Student: A lysine projects from a helix of our target, a MafI family immunity protein, and two aromatic side chains of the starting nanobody rest against it.

The target sequence is: MMVLKIDESKLLTDMYSDEYFPNHLVDKLKSILLTACKEIESQKPKKLEELYTITCQATELINDLQGEFEESDSEIETVARDDIVSSFEYIATMYGFTNADLEELVATRDW

The starting nanobody is: QVQLVESGGGLAKPGGSLRLSCVATGTFRFIIAMGWYRQAPGKDRELVAEIFITRKTYYADSVKGRFTISRDDAKNAVYLQMSDLKSEDTAVYYCNIWPLPDRGRRLKLNKYWGQGTRVTVSS

Folding the sequences together gives this model.
């Protein structure tokens, strides 16, 4: 399925609307998610395991952003966690993986 | 391993223009973000401009409206078009990239810097 159907305005909407999260850092998160979309387009996963490899690499990059949030007096906390997981769910659904396990999508998180 | 080569620095007069270039080579699949930082003598390194894989751009307030960042993903290159240069733009300019590593390798954010290219704006 084509990535061109991802509506990036649906990504991280709660974080963008909450001033607790600096927009520049939310844009970094969004860039990680869209890079995962480009990886899905490139690798064309056929099994959930292959999808999870891509989303978990994205999750590890998100883990690395925690220090930047902390430096800006922010944190990946409950609002952010929910928003990120919902964004991964949207991505998985749009690429045809409607049976993806949400915990597997972000299995490598430490947030 | 990532290697960055900056070029395009030099001497300019106030009001002049320069175009900086940086080419990245190495083991990565995509570049999530590319950017330019600068460091003047006695000051901390500061972000000048950044461009994401989404093409979203950010500029420091001090350069907004005068500098334009762009990227060429086919060449893994990032450019900084500097116009209306001022003496306070004098600094060593460093490019930086945020790569997506090859699978099974981990790369840290903002760890990949070039040697820098010097820009001098003399009044």
């Amino acid at each position: 399925m084509m990535v061109l159907k991802i509506d990036e305005s649906k990504l991280l909407t709660d974080m963008y609307s909450d001033e607790y999260f600096p927009n520049h850092l939310v844009d970094k998160l969004k860039s990680i998610l869209l890079t995962a979309c480009k990886e899905i387009e490139s690798q064309k996963p056929k099994k959930l395991e292959e999808l999870y490899t891509i989303t978990c690499q994205a999750t590890e990059l998100i883990n690395d952003l925690q220090g930047e949030f902390e430096e800006s007096d922010s944190e990946i906390e409950t609002v952010a966690r929910d928003d990120i997981v919902s964004s991964f769910e949207y991505i998985a659904t749009m690429y045809g993986f409607t049976n993806a396990d949400l915990e597997e999508l972000v299995a490598t998180r430490d947030w | 391993q990532v290697q960055l080569v900056e070029s395009g620095g030099g001497l300019a007069k106030p009001g002049g223009s320069l175009r900086l270039s940086c080419v990245a080579t190495g083991t990565f699949r995509f570049i999530i973000a590319m950017g330019w930082y600068r460091q003047a003598p006695g000051k901390d390194r500061e972000l000048v401009a950044e461009i994401f894989i989404t093409r979203k751009t950010y500029y420091a307030d001090s350069v907004k409206g005068r500098f334009t960042i762009s990227r060429d993903d086919a060449k893994n290159a990032v450019y900084l078009q500097m116009s209306d240069l001022k003496s306070e733009d004098t600094a060593v300019y460093y490019c930086n990239i945020w790569p997506l590593p090859d699978r099974g390798r981990r790369l840290k954010l903002n760890k990949y810097w070039g040697q820098g290219t010097r820009v001098t704006v003399s009044s």

How should I read the comparisons?

Tutor: Every structure and change in binding here is a computational prediction, not an observation. Each design is compared with the incumbent, the best so far. All edits are in the binder, and numbering runs sequentially along each chain rather than following an antibody scheme.

Student: What happens with isoleucine 53 to leucine? In CDR2, Ile53 lies against the target's Ser31 and Lys38.

Tutor: The design ranks far lower, and no reliable pose emerges. Leucine is the same size but branches farther from the backbone, so shape probably matters here.

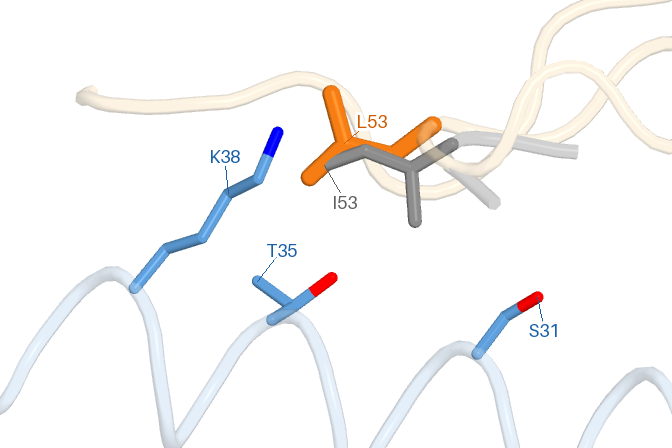
Isoleucine 53 to leucine, with the old side chain gray, the new one orange, and target Ser31, Thr35 and Lys38 blue. In every panel, a dashed line is a polar contact in that particular model; only those that persist from model to model count as bonds in the text.

Student: Suppose that edit comes with lysine 108 to arginine, at a CDR3 position without lasting target contact?

Tutor: The calculation strongly disfavors the pair, and the binder's placement is uncertain. Arginine keeps the positive charge and does not rescue Leu53.

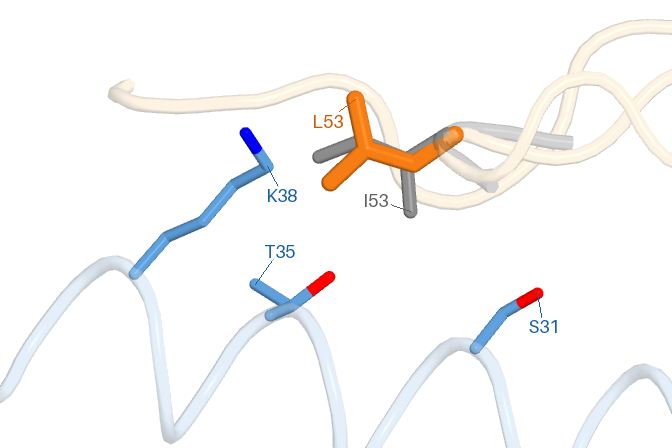
Isoleucine 53 to leucine, beside target Ser31, Thr35 and Lys38.

Student: How about tyrosine 58 to phenylalanine with arginine 103 to alanine? Tyr58 in CDR2 grazes target His24, while Arg103 in CDR3 brushes target Gln43 and Thr53.

Tutor: The ranking is about level, so the incumbent stays. Phe58 settles against His24, Ala103 makes no lasting contact, and binder Pro101 loses its backbone hydrogen bond to target Gln57. Small gains and losses may cancel.

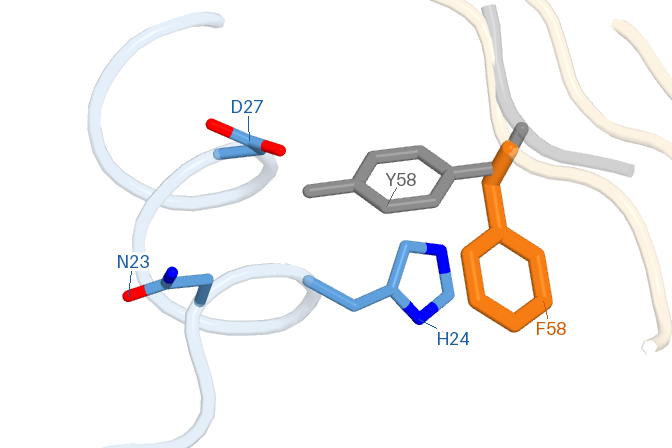
Tyrosine 58 to phenylalanine, near target Asn23, His24 and Asp27.

Student: Lys56 in CDR2 forms a salt bridge with target Asp27. What does lysine 56 to serine do?

Tutor: It ranks much lower, with no dependable pose. Serine is short and neutral, so the likely cost is the missing charge pair.

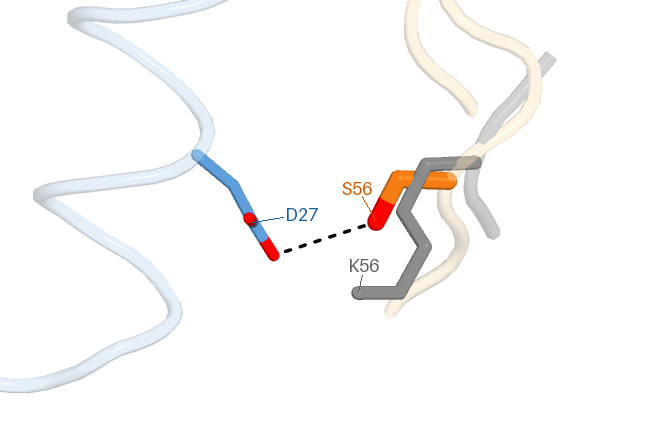
Lysine 56 to serine, beside target Asp27.

Student: And arginine 29 to phenylalanine? In CDR1, Arg29 lies along target Glu39, forms a salt bridge with it, and hydrogen bonds to target Ser42.

Tutor: This is heavily disfavored. The complex is too uncertain to read, but a phenyl ring can replace neither polar interaction, which plausibly explains the drop.

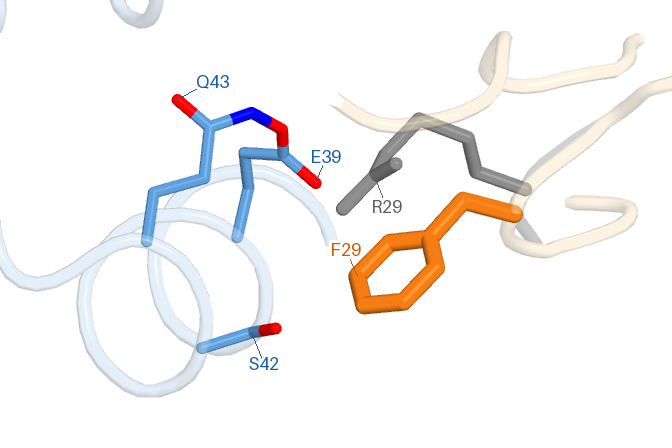
Arginine 29 to phenylalanine, near target Glu39, Ser42 and Gln43.

Student: In CDR3, Pro101's backbone hydrogen bonds to target Gln57, and Leu109 touches target Asp64 and Leu65. What of proline 101 to tyrosine with leucine 109 to isoleucine?

Tutor: The design ranks lower and lacks a trustworthy pose. Removing proline may loosen the loop, or isoleucine may fit less well; their effects cannot be separated.

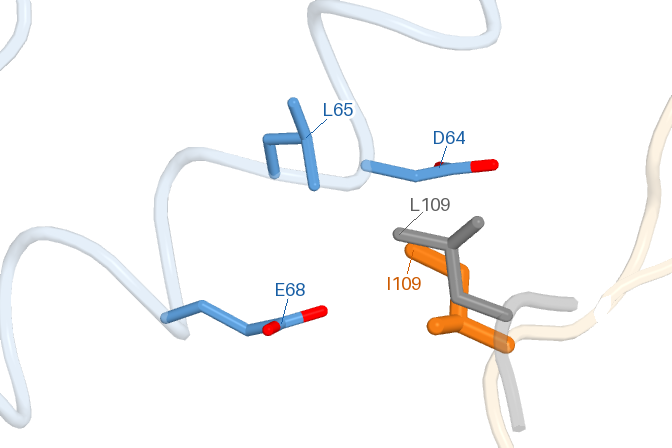
Leucine 109 to isoleucine, near target Asp64, Leu65 and Glu68.

Student: Trp98 in CDR3 rests on the target's Lys28 and Ile32. How does tryptophan 98 to leucine fare?

Tutor: It ranks far higher and becomes the incumbent. Leu98 keeps both contacts, while Lys28 gains packing from binder Ala33 and a salt bridge with binder Glu50. Removing the bulky ring probably lets the binder close around that lysine. This apparently outweighs the costs: Glu50 nears the like charge of target Glu68, binder Arg29 loses its Glu39 packing and Ser42 hydrogen bond, and binder Phe30 leaves target Lys38.

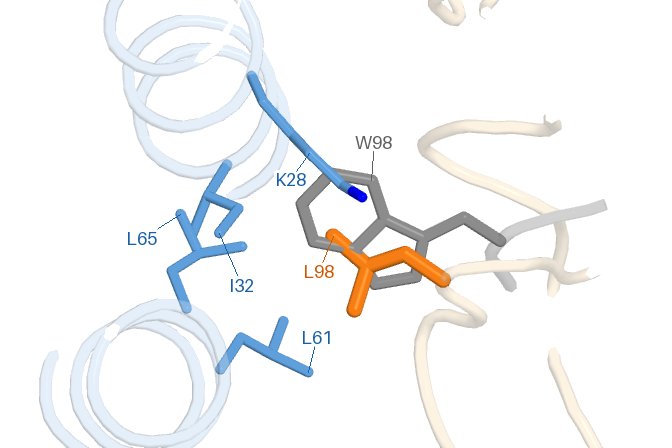
Tryptophan 98 to leucine, among target Lys28, Ile32, Leu61 and Leu65.

Student: With Leu98 carried forward, consider alanine 33 to leucine plus arginine 103 to methionine. Ala33 in CDR1 touches target Lys28; Arg103 now pairs with target Glu39 and touches target Gln43.

Tutor: The calculation strongly disfavors this and gives no reliable pose. Leucine may crowd Lys28, and methionine cannot keep the salt bridge, so either could be responsible.

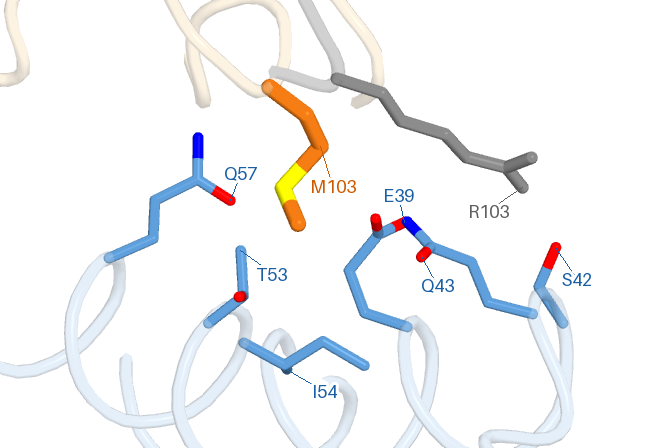
Arginine 103 to methionine, with target residues including Glu39, Gln43 and Gln57.

Student: What about threonine 54 to isoleucine with leucine 100 to alanine? Thr54 in CDR2 skims target Met1, Ser31 and Leu34, and Leu100 in CDR3 covers target Thr35 and Glu39.

Tutor: That ranks far below the incumbent. Ile54 meets Ser31, but Ala100 has no steady partner. Lost packing at position 100 is a plausible cause, though neither edit appears alone.

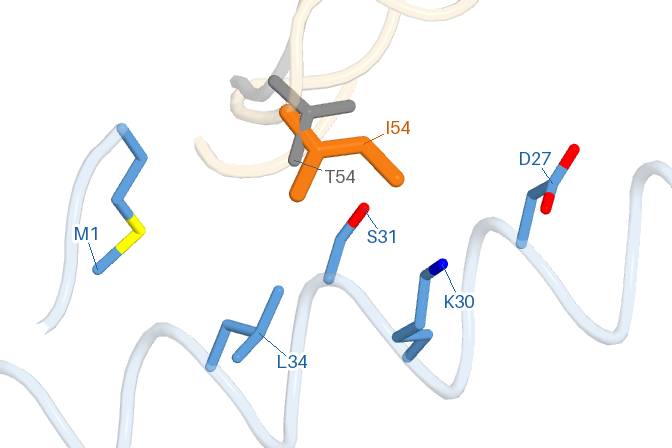
Threonine 54 to isoleucine, with target residues including Met1, Ser31 and Leu34.

Student: Take phenylalanine 30 to glutamate with lysine 108 to arginine. Phe30 in CDR1 touches target Thr35, and Lys108 has no steady contact.

Tutor: The pair is favored, and both edits enter the incumbent. Glu30 forms a salt bridge with target Lys38, while Arg108 remains unengaged. Binder Ile53 loses contact with target Met1, and binder Leu109 with target Leu61. The new charge pair is an appealing explanation, but its contribution is not isolated.

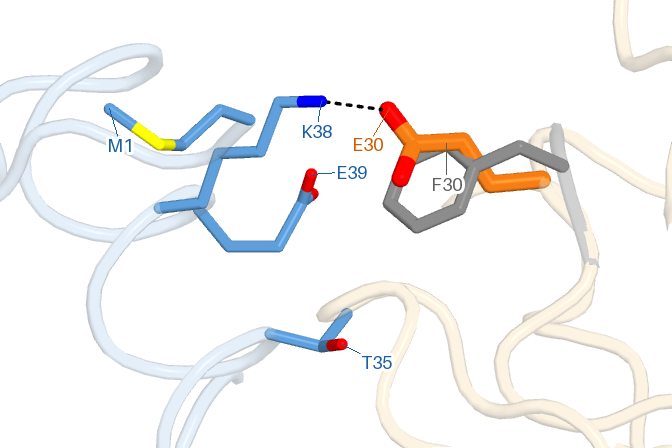
Phenylalanine 30 to glutamate, near target Met1, Thr35, Lys38 and Glu39.

Student: In this incumbent, Ile53 leans on Met2, in a target loop. What does isoleucine 53 to leucine do here?

Tutor: It ranks far lower. Leu53 still touches Met2, but binder Glu50 loses its packing against target Lys28, and binder Glu30 approaches the like charge of target Glu39. Altered branching may shift how the binder sits, with effects beyond the edited residue.

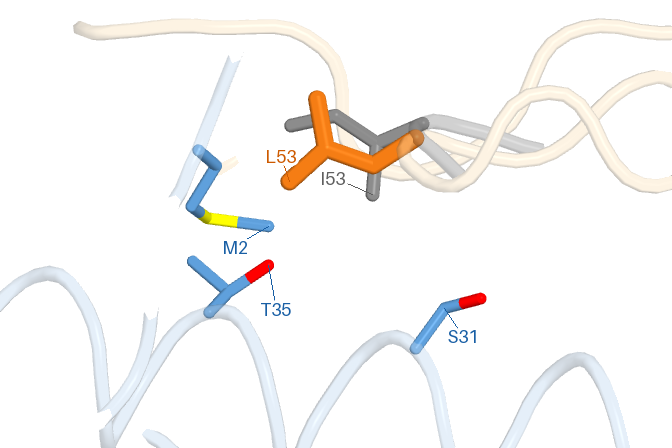
Isoleucine 53 to leucine, beside target Met2, Ser31 and Thr35.

Student: And lysine 56 to serine with arginine 105 to glycine? Lys56 lies against target Asp27 in a salt bridge, while Arg105 in CDR3 grazes target Gln57.

Tutor: The calculation disfavors them. Ser56 hardly reaches Asp27, and Gly105 has no lasting contact. New hydrogen bonds from binder Arg29 to target Gln57 and binder Arg103 to target Gln43 apparently fail to compensate.

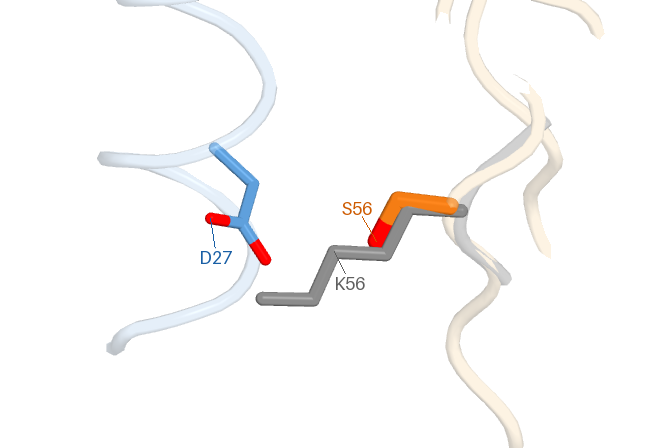
Lysine 56 to serine, shown with target Asp27.

Student: What if lysine 56 to serine comes alone, starting from that same Asp27 salt bridge?

Tutor: It also ranks lower. Ser56 only brushes Asp27, and this edit suffices for a drop without Gly105, supporting the idea that the charge pair matters.

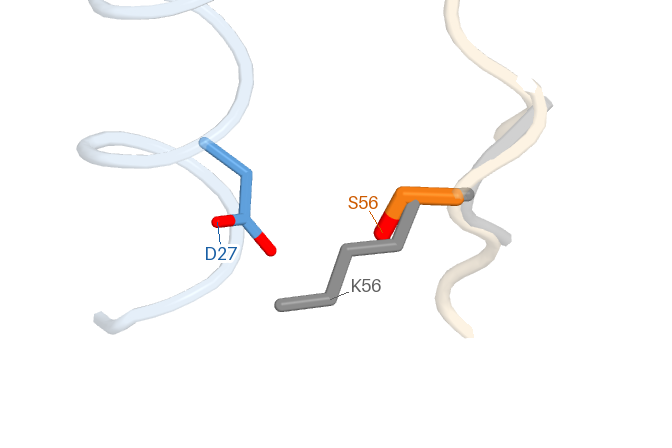
Lysine 56 to serine as a single edit, beside target Asp27.

Student: Suppose isoleucine 53 to leucine joins lysine 56 to serine, changing the partners of target Met2 and Asp27 together?

Tutor: The design falls far down the ranking. Leu53 merely skims target Thr35 and Lys38, Ser56 has no steady partner, and binder Glu50 stops packing against target Lys28. CDR2 seems to lose its hold at several points.

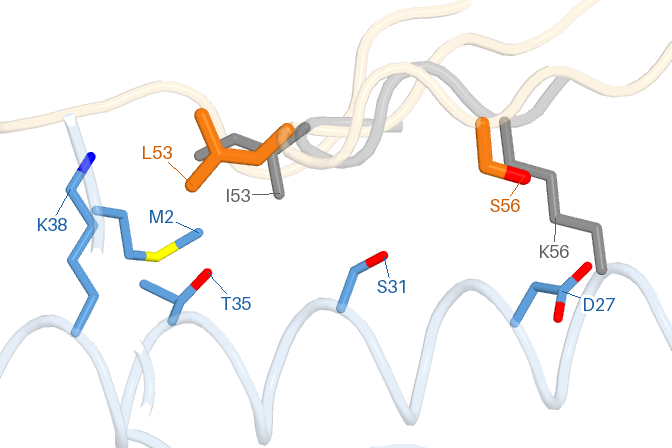
Isoleucine 53 to leucine and lysine 56 to serine, with target Met2, Asp27, Ser31, Thr35 and Lys38.

Student: How about isoleucine 53 to leucine with threonine 54 to serine? Ile53 touches target Met2, and Thr54 lightly meets target Ser31 and Leu34.

Tutor: This is strongly disfavored. Leu53 rests on target Met1, which Ser54 just grazes. Those contacts do not explain so large a drop, although every design containing Leu53 ranks far lower.

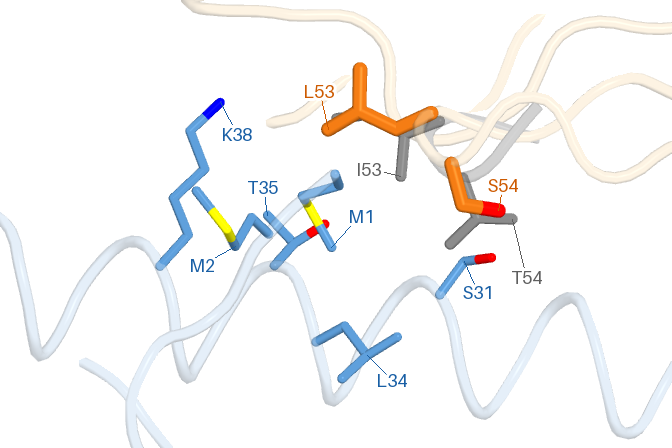
Isoleucine 53 to leucine and threonine 54 to serine, with target residues including Met1, Met2, Ser31 and Leu34.

Student: Glu50 in CDR2 lies against target Lys28 in a salt bridge, but also sits near target Glu68. What follows from glutamate 50 to threonine?

Tutor: A much lower rank, and no dependable pose. Pairing with Lys28 is probably worth more than any relief from repulsion by Glu68.

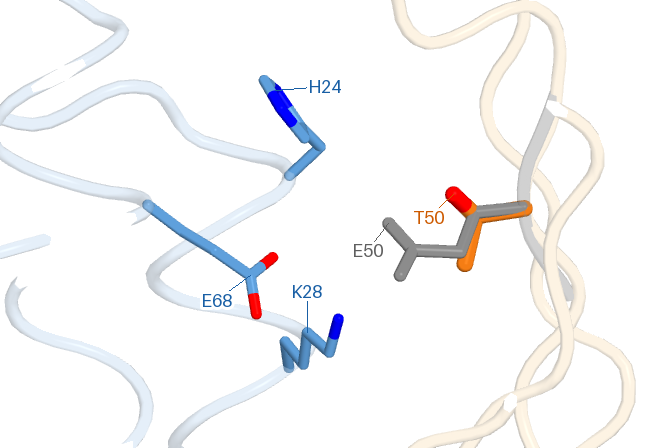
Glutamate 50 to threonine, laid onto the earlier design's pose, with target His24, Lys28 and Glu68.

Student: What about phenylalanine 52 to tyrosine with proline 101 to glutamate? Phe52 in CDR2 lies across target Asp27 and Lys28, and Pro101 touches target Gln57.

Tutor: The calculation heavily disfavors the pair. The binder adopts a different pose, where neither new residue makes steady contact. The added hydroxyl may not fit, or glutamate may disturb CDR3 near an acidic surface; the cause remains unresolved.

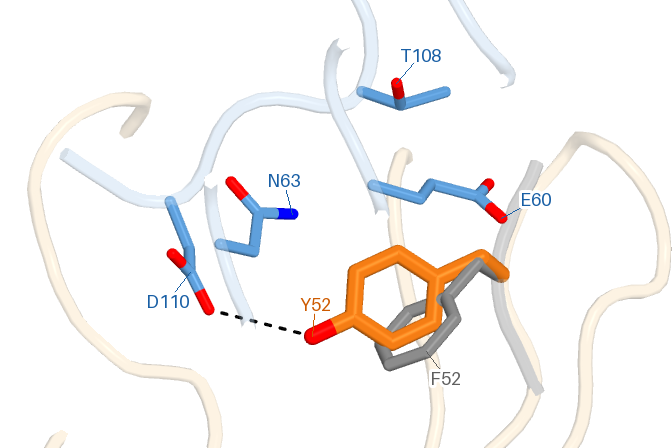
Phenylalanine 52 to tyrosine, with the old binder laid onto the new pose, near target Glu60, Asn63, Thr108 and Asp110.

Student: Which design is best overall?

Tutor: The one carrying tryptophan 98 to leucine, phenylalanine 30 to glutamate and lysine 108 to arginine. It ranks far above the start, and its interface is confidently predicted.

Its sequence is: QVQLVESGGGLAKPGGSLRLSCVATGTFREIIAMGWYRQAPGKDRELVAEIFITRKTYYADSVKGRFTISRDDAKNAVYLQMSDLKSEDTAVYYCNILPLPDRGRRLRLNKYWGQGTRVTVSS

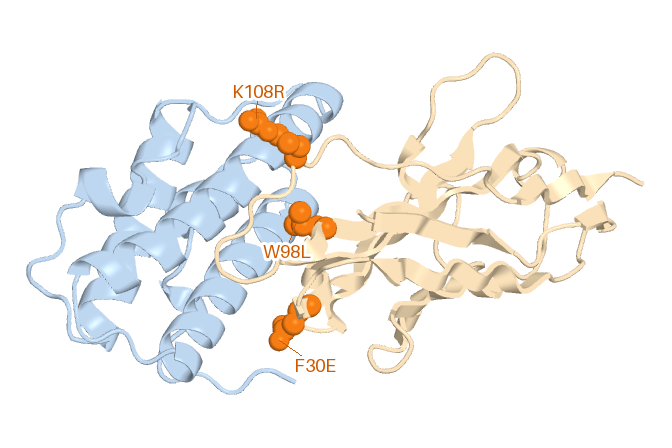
The final complex, with the target pale blue, the binder pale orange, and side chains that differ from the start as orange spheres.

Student: So what does this target want from a binder?

Tutor: The predictions favor a close fit around target Lys28. The binder supplies a negative charge at Glu50 and nonpolar packing from Ala33, Phe52 and Leu98, with leucine clearly preferred to tryptophan at position 98. Nearby, binder Ile32 and Leu100 cover the helix around target Thr35.

Around that core, the favored design matches charges. Binder Lys56 pairs with target Asp27, Arg29 with target Glu39, and Glu30 with target Lys38. Binder Arg106 and Lys111 also pair with target Glu60 and Glu68, though no edit tests them.

Single edits argue against leucine in place of the binder's Ile53, and against the uncharged replacements tried at positions 29, 50 and 56. Enlarging Ala33, trimming Leu100, or replacing Phe52 or Pro101 also looks risky, but that evidence comes only from paired edits. For stronger predicted binding, keep the charge pairs and the isoleucine at position 53, and leave target Lys28 room to meet its glutamate.